# Designing a minibinder for YtxJ

The target is the bacillithiol system protein YtxJ from Flavobacteriales.

Target sequence: MGLFNKIFGDSGEAKEEKVLPWIPLNAMQQLDLIKEKSSTKTQMIFKHSTRCGISRMVMSQFVDAYDFTEKDADLYFLDLLNFREISNEVGYKFQVMHQSPQLLVIKNGVAVAHESHGAINEMDLSKFI

Starting binder, 83 residues: SEEKEIKEILFLLEDVMSSQQPNPESIFKAKEFMKNHLELGVEVAKEFIEEQEKLYPDFSENDKELFKVVKEIYEELKKELAQ

Backbone model:
């Protein structure tokens, strides 16, 4: 019996999940848009690996807890396995050392908060909305 | 309970896999925490690797190199446990 099944359950079973207003971050030009929009609307970037069980687990917990709408913030997901070049630019543009999973909160053109691992789900995001 | 420790080991192993190149700090943190929980660390790393193997054929070349680092951590800890 797997340790992960004991803690997380069988990930193969269908479960109705809360649908978040995810925006795929899959084009380099979106970073300029994110920086610009962050002056009037909080921008969030969730860096995750779709092929890593850890990243999926943290994202699932984040989804369960996230109570904001697309009017409150723009919420991007960044697929690290397919868009490493964009991930590199996120780190450079916002001056945050890469970790994964990682959440960045961007306001007024800068990262005002970032956390990785379990600490993502310990953040009080309402402070930035 | 062991749940908190298992979750921490998983996060540390994933962090090794998600940098653009092997990150000595990430590797060091993973090894140190798992050595302090050696039996659990070896058990969690084994299952993590088994789950990553399901996705391995789809890894980029860089991700395959990161996964290799995770497997090396596992083999080192397994050897230490067997002493």
């Amino acid at each position: 019996m797997g340790l992960f099944n004991k803690i997380f359950g069988d990930s193969g079973e269908a479960k109705e999940e809360k649908v978040l207003p995810w925006i795929p971050l899959n084009a380099m030009q979106q970073l300029d848009l994110i920086k610009e929009k962050s002056s009037t609307k909080t921008q969030m970037i969730f860096k995750h690996s779709t092929r890593c069980g850890i990243s999926r687990m943290v994202m699932s917990q984040f989804v369960d807890a996230y109570d904001f709408t697309e009017k409150d913030a723009d919420l991007y997901f960044l697929d690290l396995l397919n868009f490493r070049e964009i991930s590199n630019e996120v780190g450079y543009k916002f001056q945050v050392m890469h970790q994964s999973p990682q959440l960045l909160v961007i306001k007024n053109g800068v990262a005002v908060a970032h956390e990785s691992h379990g600490a993502i789900n310990e953040m009080d995001l309402s402070k930035f909305i | 309970s062991e749940e908190k420790e298992i979750k921490e080991i998983l996060f540390l192993l994933e962090d090794v896999m998600s940098s653009q190149q092997p990150n000595p700090e990430s590797i060091f943190k993973a090894k140190e925490f798992m050595k302090n929980h050696l039996e659990l660390g070896v058990e969690v790393a084994k299952e993590f690797i088994e789950e990553q193997e399901k996705l391995y054929p789809d890894f980029s070349e860089n991700d395959k190199e990161l996964f290799k680092v995770v497997k090396e951590i596992y083999e080192e800890l397994k050897k230490e446990l067997a002493q």

The site on YtxJ includes hydrophobic helical residues, such as L3, F4, I7 and I54, and a more polar region made up of R51, R84, H117 and the loop from M97 to S100. None of these binders has been made or assayed, so all structures and binding effects are predictions. Each round makes replacements in the best design so far, called the reference.

## Round 1: F to I at position 11, F to A at 48

What comes of shrinking aromatic side chains in binder helices 1 and 3?

The result is a predicted loss. Neither the starting design nor this variant docks reliably, so contacts cannot explain it.

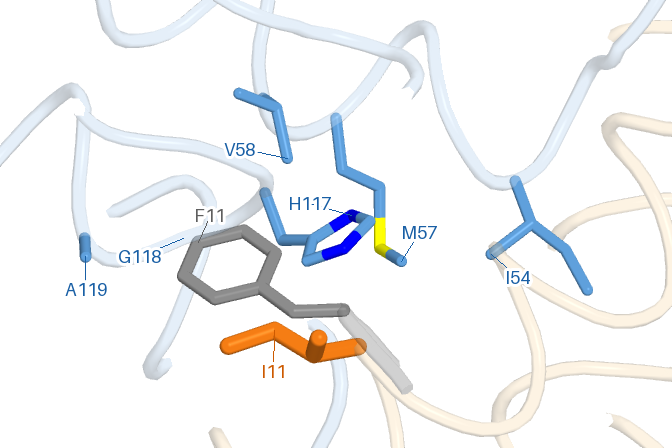
F to I at position 11, old side chain gray and new orange, with target residues including I54, V58 and H117 in blue. Only one of the repeated predictions is pictured each time, with dashes for its possible hydrogen bonds; the description keeps to bonds found in a majority of the models.

## Round 2: E to K at position 3, Q to R at 52

How does extra positive charge in helices 1 and 3 fare?

The variant is less likely to bind, by the model. Its placement is uncertain, leaving the cause unknown.

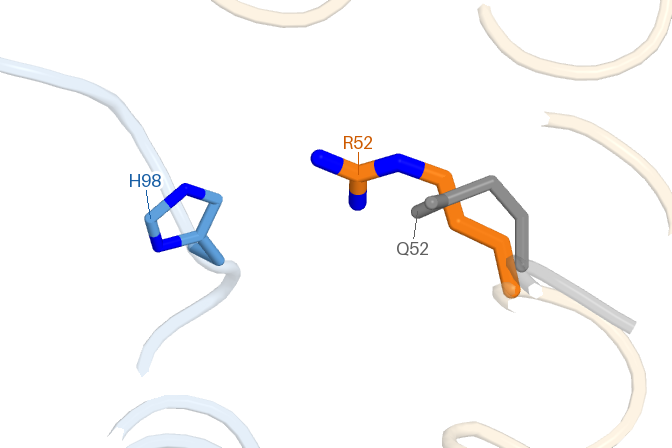
Q to R at position 52 near target H98, with the old binder overlaid on the new pose.

## Round 3: E to F at position 14, M to R at 17

What if helix 1 trades an acid for an aromatic ring and a methionine for a cation?

This is a poorer predicted binder, again with no dependable interface to interpret.

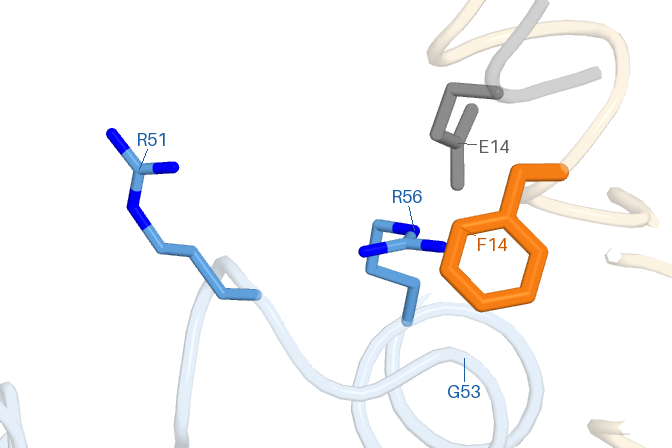
E to F at position 14 near target R51, G53 and R56, binders overlaid.

## Round 4: E to P at position 47, F to I at 48

What follows from replacing two neighbors in helix 3?

A predicted loss follows. Proline tends to disrupt helices, but with two replacements and no settled pose, that explanation is only a possibility.

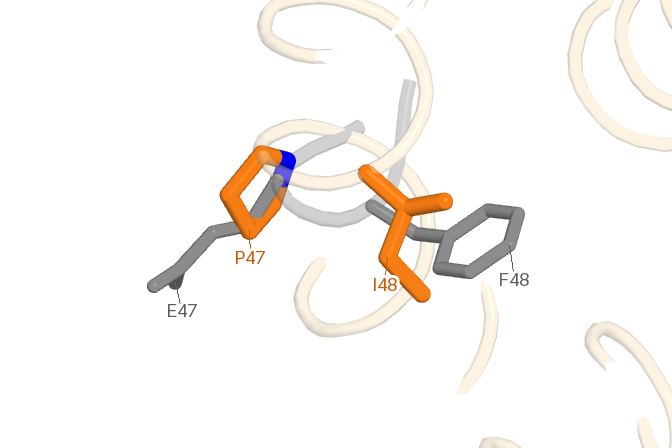
E to P at position 47 and F to I at 48, binders overlaid, with no target residue close enough to draw.

## Round 5: F to V at position 11, Q to R at 20

How does a smaller hydrophobe in helix 1 combine with a cation in the following loop?

By the model, binding is less likely. Docking remains unresolved, and the starting design is still the reference.

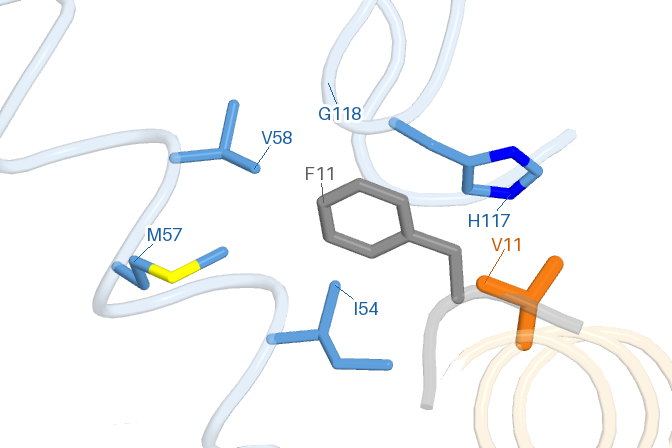
F to V at position 11 near target I54, V58 and H117.

## Round 6: K to M at position 7

What happens when a lysine in helix 1 becomes methionine?

The predicted gain is large, and this design becomes the reference. The binder now adopts a well-defined pose, with its M7 against target I54. Methionine is flexible like lysine but uncharged, so it probably covers this hydrophobic surface without the cost of burying a charge.

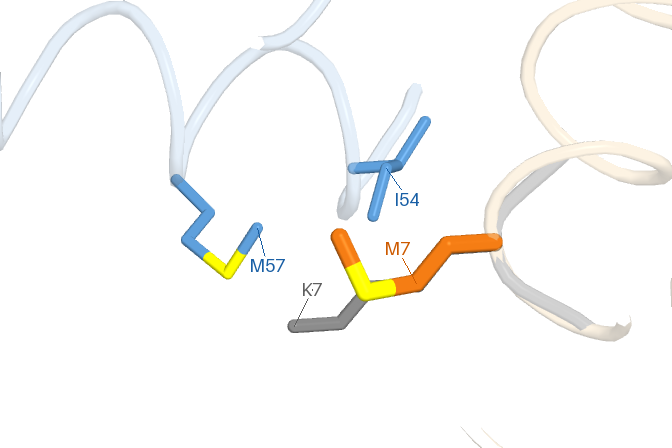
K to M at position 7 near target I54 and M57, binders overlaid.

## Round 7: Q to D at position 20, E to D at 25

What do short acidic side chains do in the binder's loop and helix 2?

Predicted binding is about the same, and the reference stands. Binder Q20 touches target R84, E85 and N88, hydrogen bonding to the last, while D20 merely rests against N88. Either acid at 25 meets target M97. The lost contacts appear dispensable, at least in this pairing.

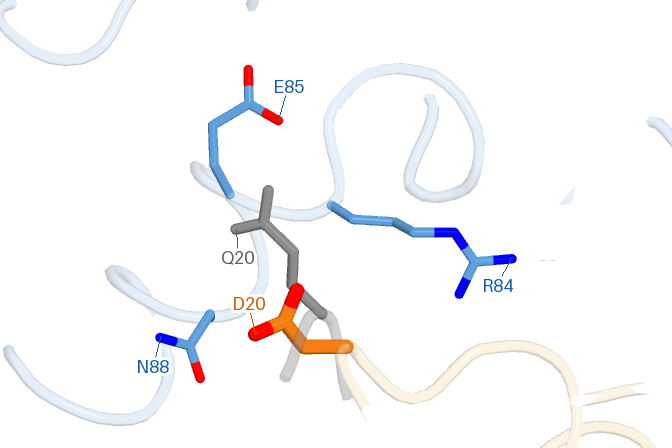
Q to D at position 20 near target R84, E85 and N88.

## Round 8: L to V at position 55

How does shortening a hydrophobic side chain in helix 3 turn out?

There is no clear predicted gain or loss, so L55 stays. Leucine lies against target R51, whereas valine hardly reaches it, suggesting that this contact contributes little.

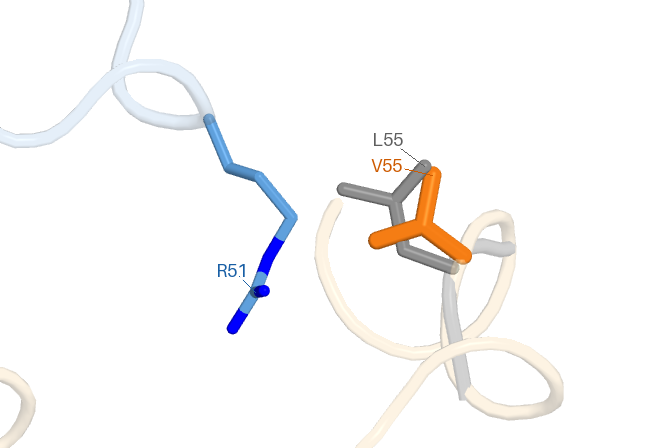
L to V at position 55 near target R51, binders overlaid.

## Round 9: D to N at position 15, N to K at 62

What if helix 1 gives up a negative charge and helix 4 acquires a positive one?

The variant is a far poorer predicted binder. Binder N15 keeps the contacts of D15, touching target Q99 and hydrogen bonding to H117 and the S100 backbone. Binder position 62 still meets target R84. Charge may matter here: a neutral amide could form weaker hydrogen bonds, and lysine could repel R84. The pair does not reveal which is responsible.

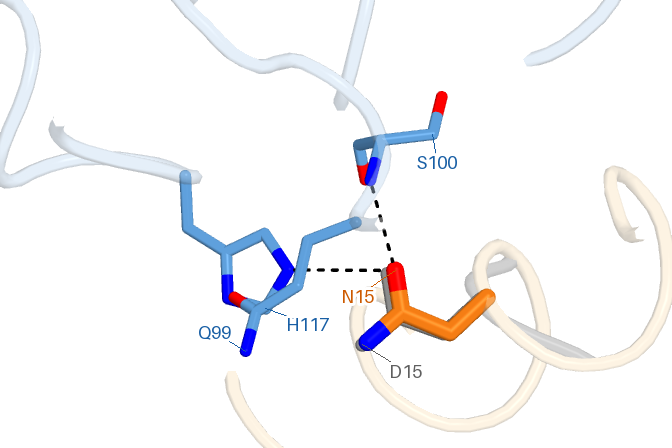
D to N at position 15 near target Q99, S100 and H117, binders overlaid.

## Round 10: K to E at position 29

What does reversing a charge in helix 2 do?

The design is about as likely to bind, by the model, and is not kept. Binder K29 only grazes target M97, and E29 grazes M97 and Q99, consistent with a peripheral position.

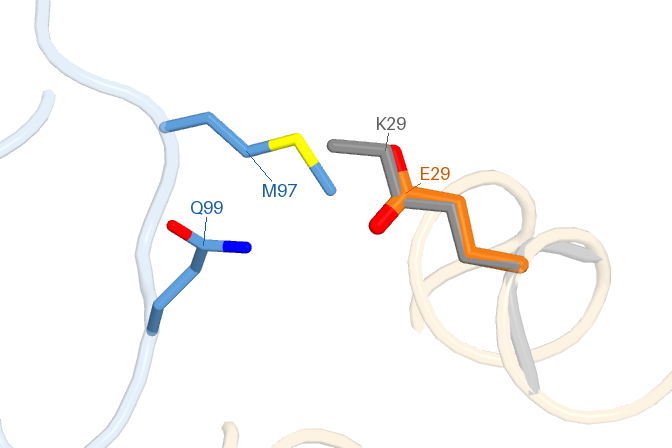
K to E at position 29 near target M97 and Q99, binders overlaid.

## Round 11: E to L at position 14

How does leucine compare with glutamate in helix 1?

Predicted binding is essentially unchanged, so E14 remains. Glutamate hydrogen bonds to target S49 and touches C52, while leucine nestles against S49, C52 and S100. Added packing may offset the missing bond.

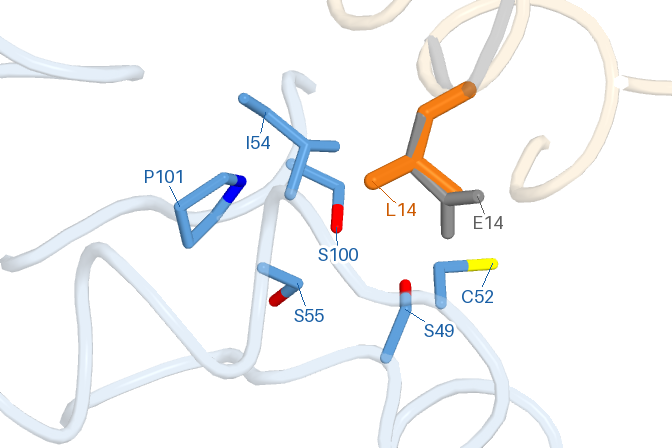
E to L at position 14 near target S49, C52 and S100, binders overlaid.

## Round 12: S to T at position 18, D to E at 63

What comes of adding one carbon each to side chains in helices 1 and 4?

This is a better predicted binder and the new reference. Binder T18 preserves serine's hydrogen bonds to target H98 and adds packing against L80 and S100. Binder E63 keeps a salt bridge to target R51 but loses one to R84. Nearby, binder E14 switches its hydrogen bonding from target S49 to S55 and S100. Threonine's methyl group may fill a small gap, though neither replacement is tested alone.

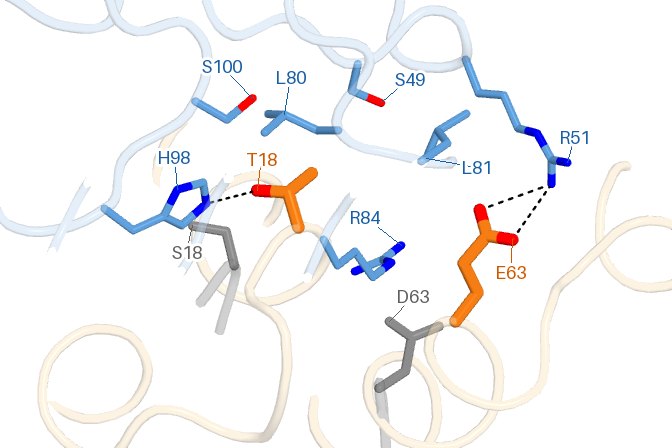
S to T at position 18 and D to E at 63 near target R51, L80, R84, H98 and S100.

## Round 13: E to D at position 14, L to Y at 66

What if a shorter acid in helix 1 accompanies an aromatic ring in helix 4?

Together they bring a predicted loss. Binder D14 hydrogen bonds to target S49 instead of S55, and keeps its bond to S100 but no longer packs there. Binder Y66 leans on target R84, which L66 scarcely reaches, while the binder's N62 loses contact with R84 and its K29 with target M97. These mixed shifts point to no single cause.

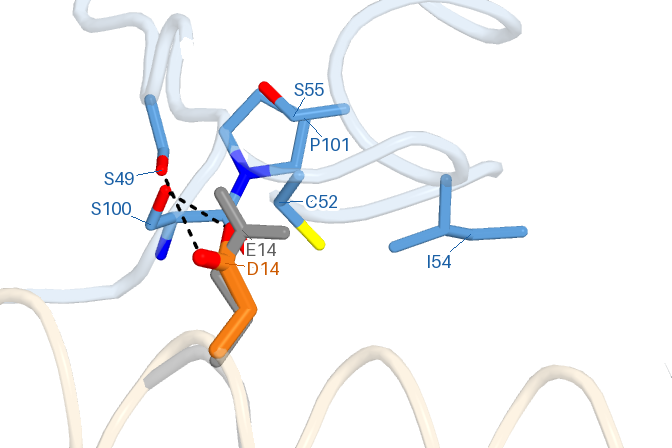
E to D at position 14 near target S49, C52, S55 and S100.

## Round 14: T to Y at position 18, N to D at 62

How does a tyrosine in helix 1 fare alongside an acid in helix 4?

Binding is far less likely, by the model. Binder Y18 lies against target S49 and C52 instead of L80 and S100, and retains only its backbone hydrogen bond to H98. Binder D62 loses the contact with target R84 despite their opposite charges. The ring may be too large for the space threonine occupies, although either replacement could contribute.

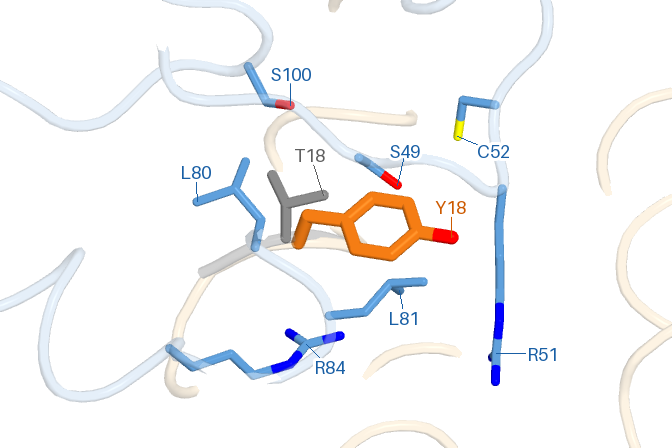
T to Y at position 18 near target S49, C52, L80 and S100.

## Round 15: S to H at position 26, K to R at 29

What follows from enlarging two side chains in helix 2?

They yield a predicted gain, and both enter the reference. Where binder S26 only brushes target M97 and H98, H26 sits against both and hydrogen bonds to the H98 backbone. Binder R29 touches M97, as K29 does. Histidine's reach and polar ring offer a plausible explanation, but its effect is not isolated.

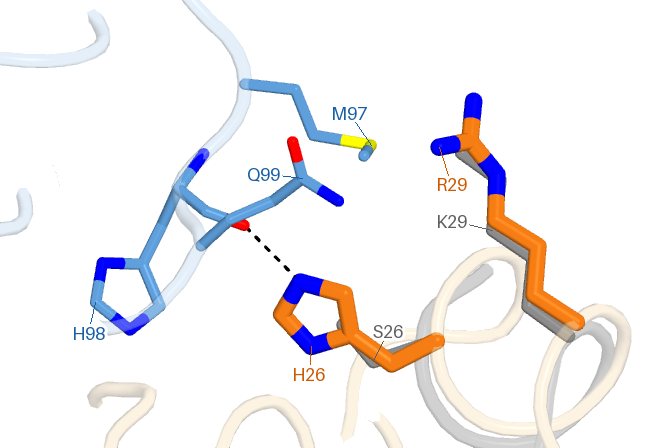
S to H at position 26 and K to R at 29 near target M97, H98 and Q99.

## Round 16: D to E at position 15, L to Q at 55

What do a longer acid in helix 1 and an amide in helix 3 produce?

They produce a poorer predicted binder. Binder E15 keeps the hydrogen bonds to target S100 and H117 but loses packing against H117, and the backbone of binder T18 loses its bond to target H98. Binder Q55 gains hydrogen bonds to target R51. The longer acid may disturb the fit along the target loop, though glutamine could share the blame.

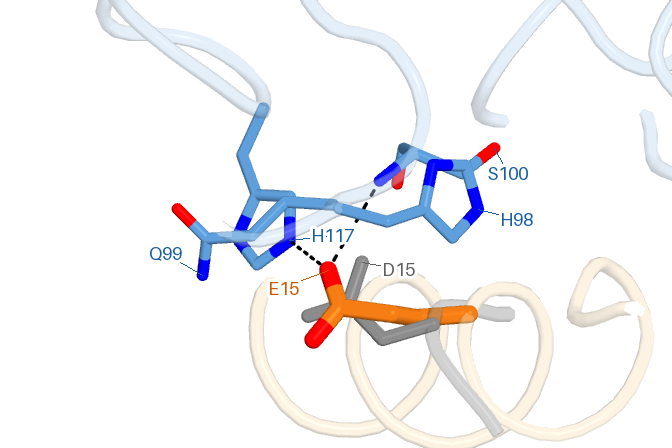
D to E at position 15 near target H98, Q99, S100 and H117.

## What YtxJ wants from a binder

The best design comes from round 15 and is a far better predicted binder than the start. It carries K to M at position 7, S to T at 18, S to H at 26, K to R at 29 and D to E at 63.

Final sequence: SEEKEIMEILFLLEDVMTSQQPNPEHIFRAKEFMKNHLELGVEVAKEFIEEQEKLYPDFSENEKELFKVVKEIYEELKKELAQ

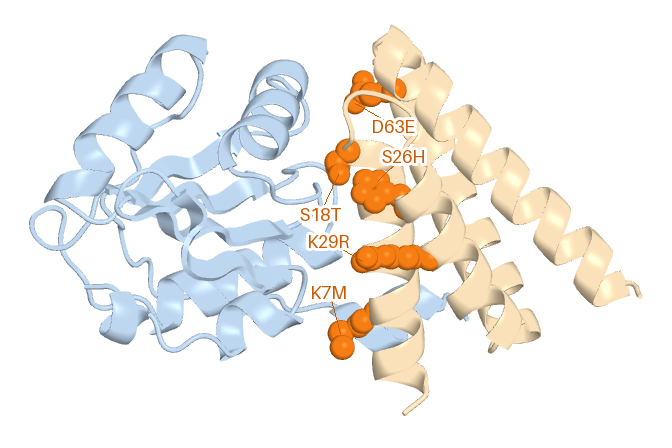
The final complex, with the target pale blue, the binder pale orange and side chains that differ from the start as orange spheres.

The predictions favor a hydrophobic face on binder helix 1, most clearly through M7, which meets target I7 and I54. Binder I6, L10 and F11 extend that face over target L3, F4, F8 and V58, while binder E47 hydrogen bonds to the backbone of target L3 and F4.

In the polar region, they favor compact hydrogen-bonding side chains on the binder: D15 against target S100 and H117, and T18 against H98. Binder H26 and R29 cover target M97, and E63 forms salt bridges with both target R51 and R84 in the final model. Support for these choices comes from paired replacements. Binder positions 14, 29 and 55 each tolerate a single replacement, by leucine, glutamate and valine respectively.

The predictions argue against lysine at binder position 7. With less certainty, since each comes with a second replacement, they also disfavor shrinking F11, neutralizing or lengthening D15, a bulky ring at 18, proline at 47 and either charge at 62.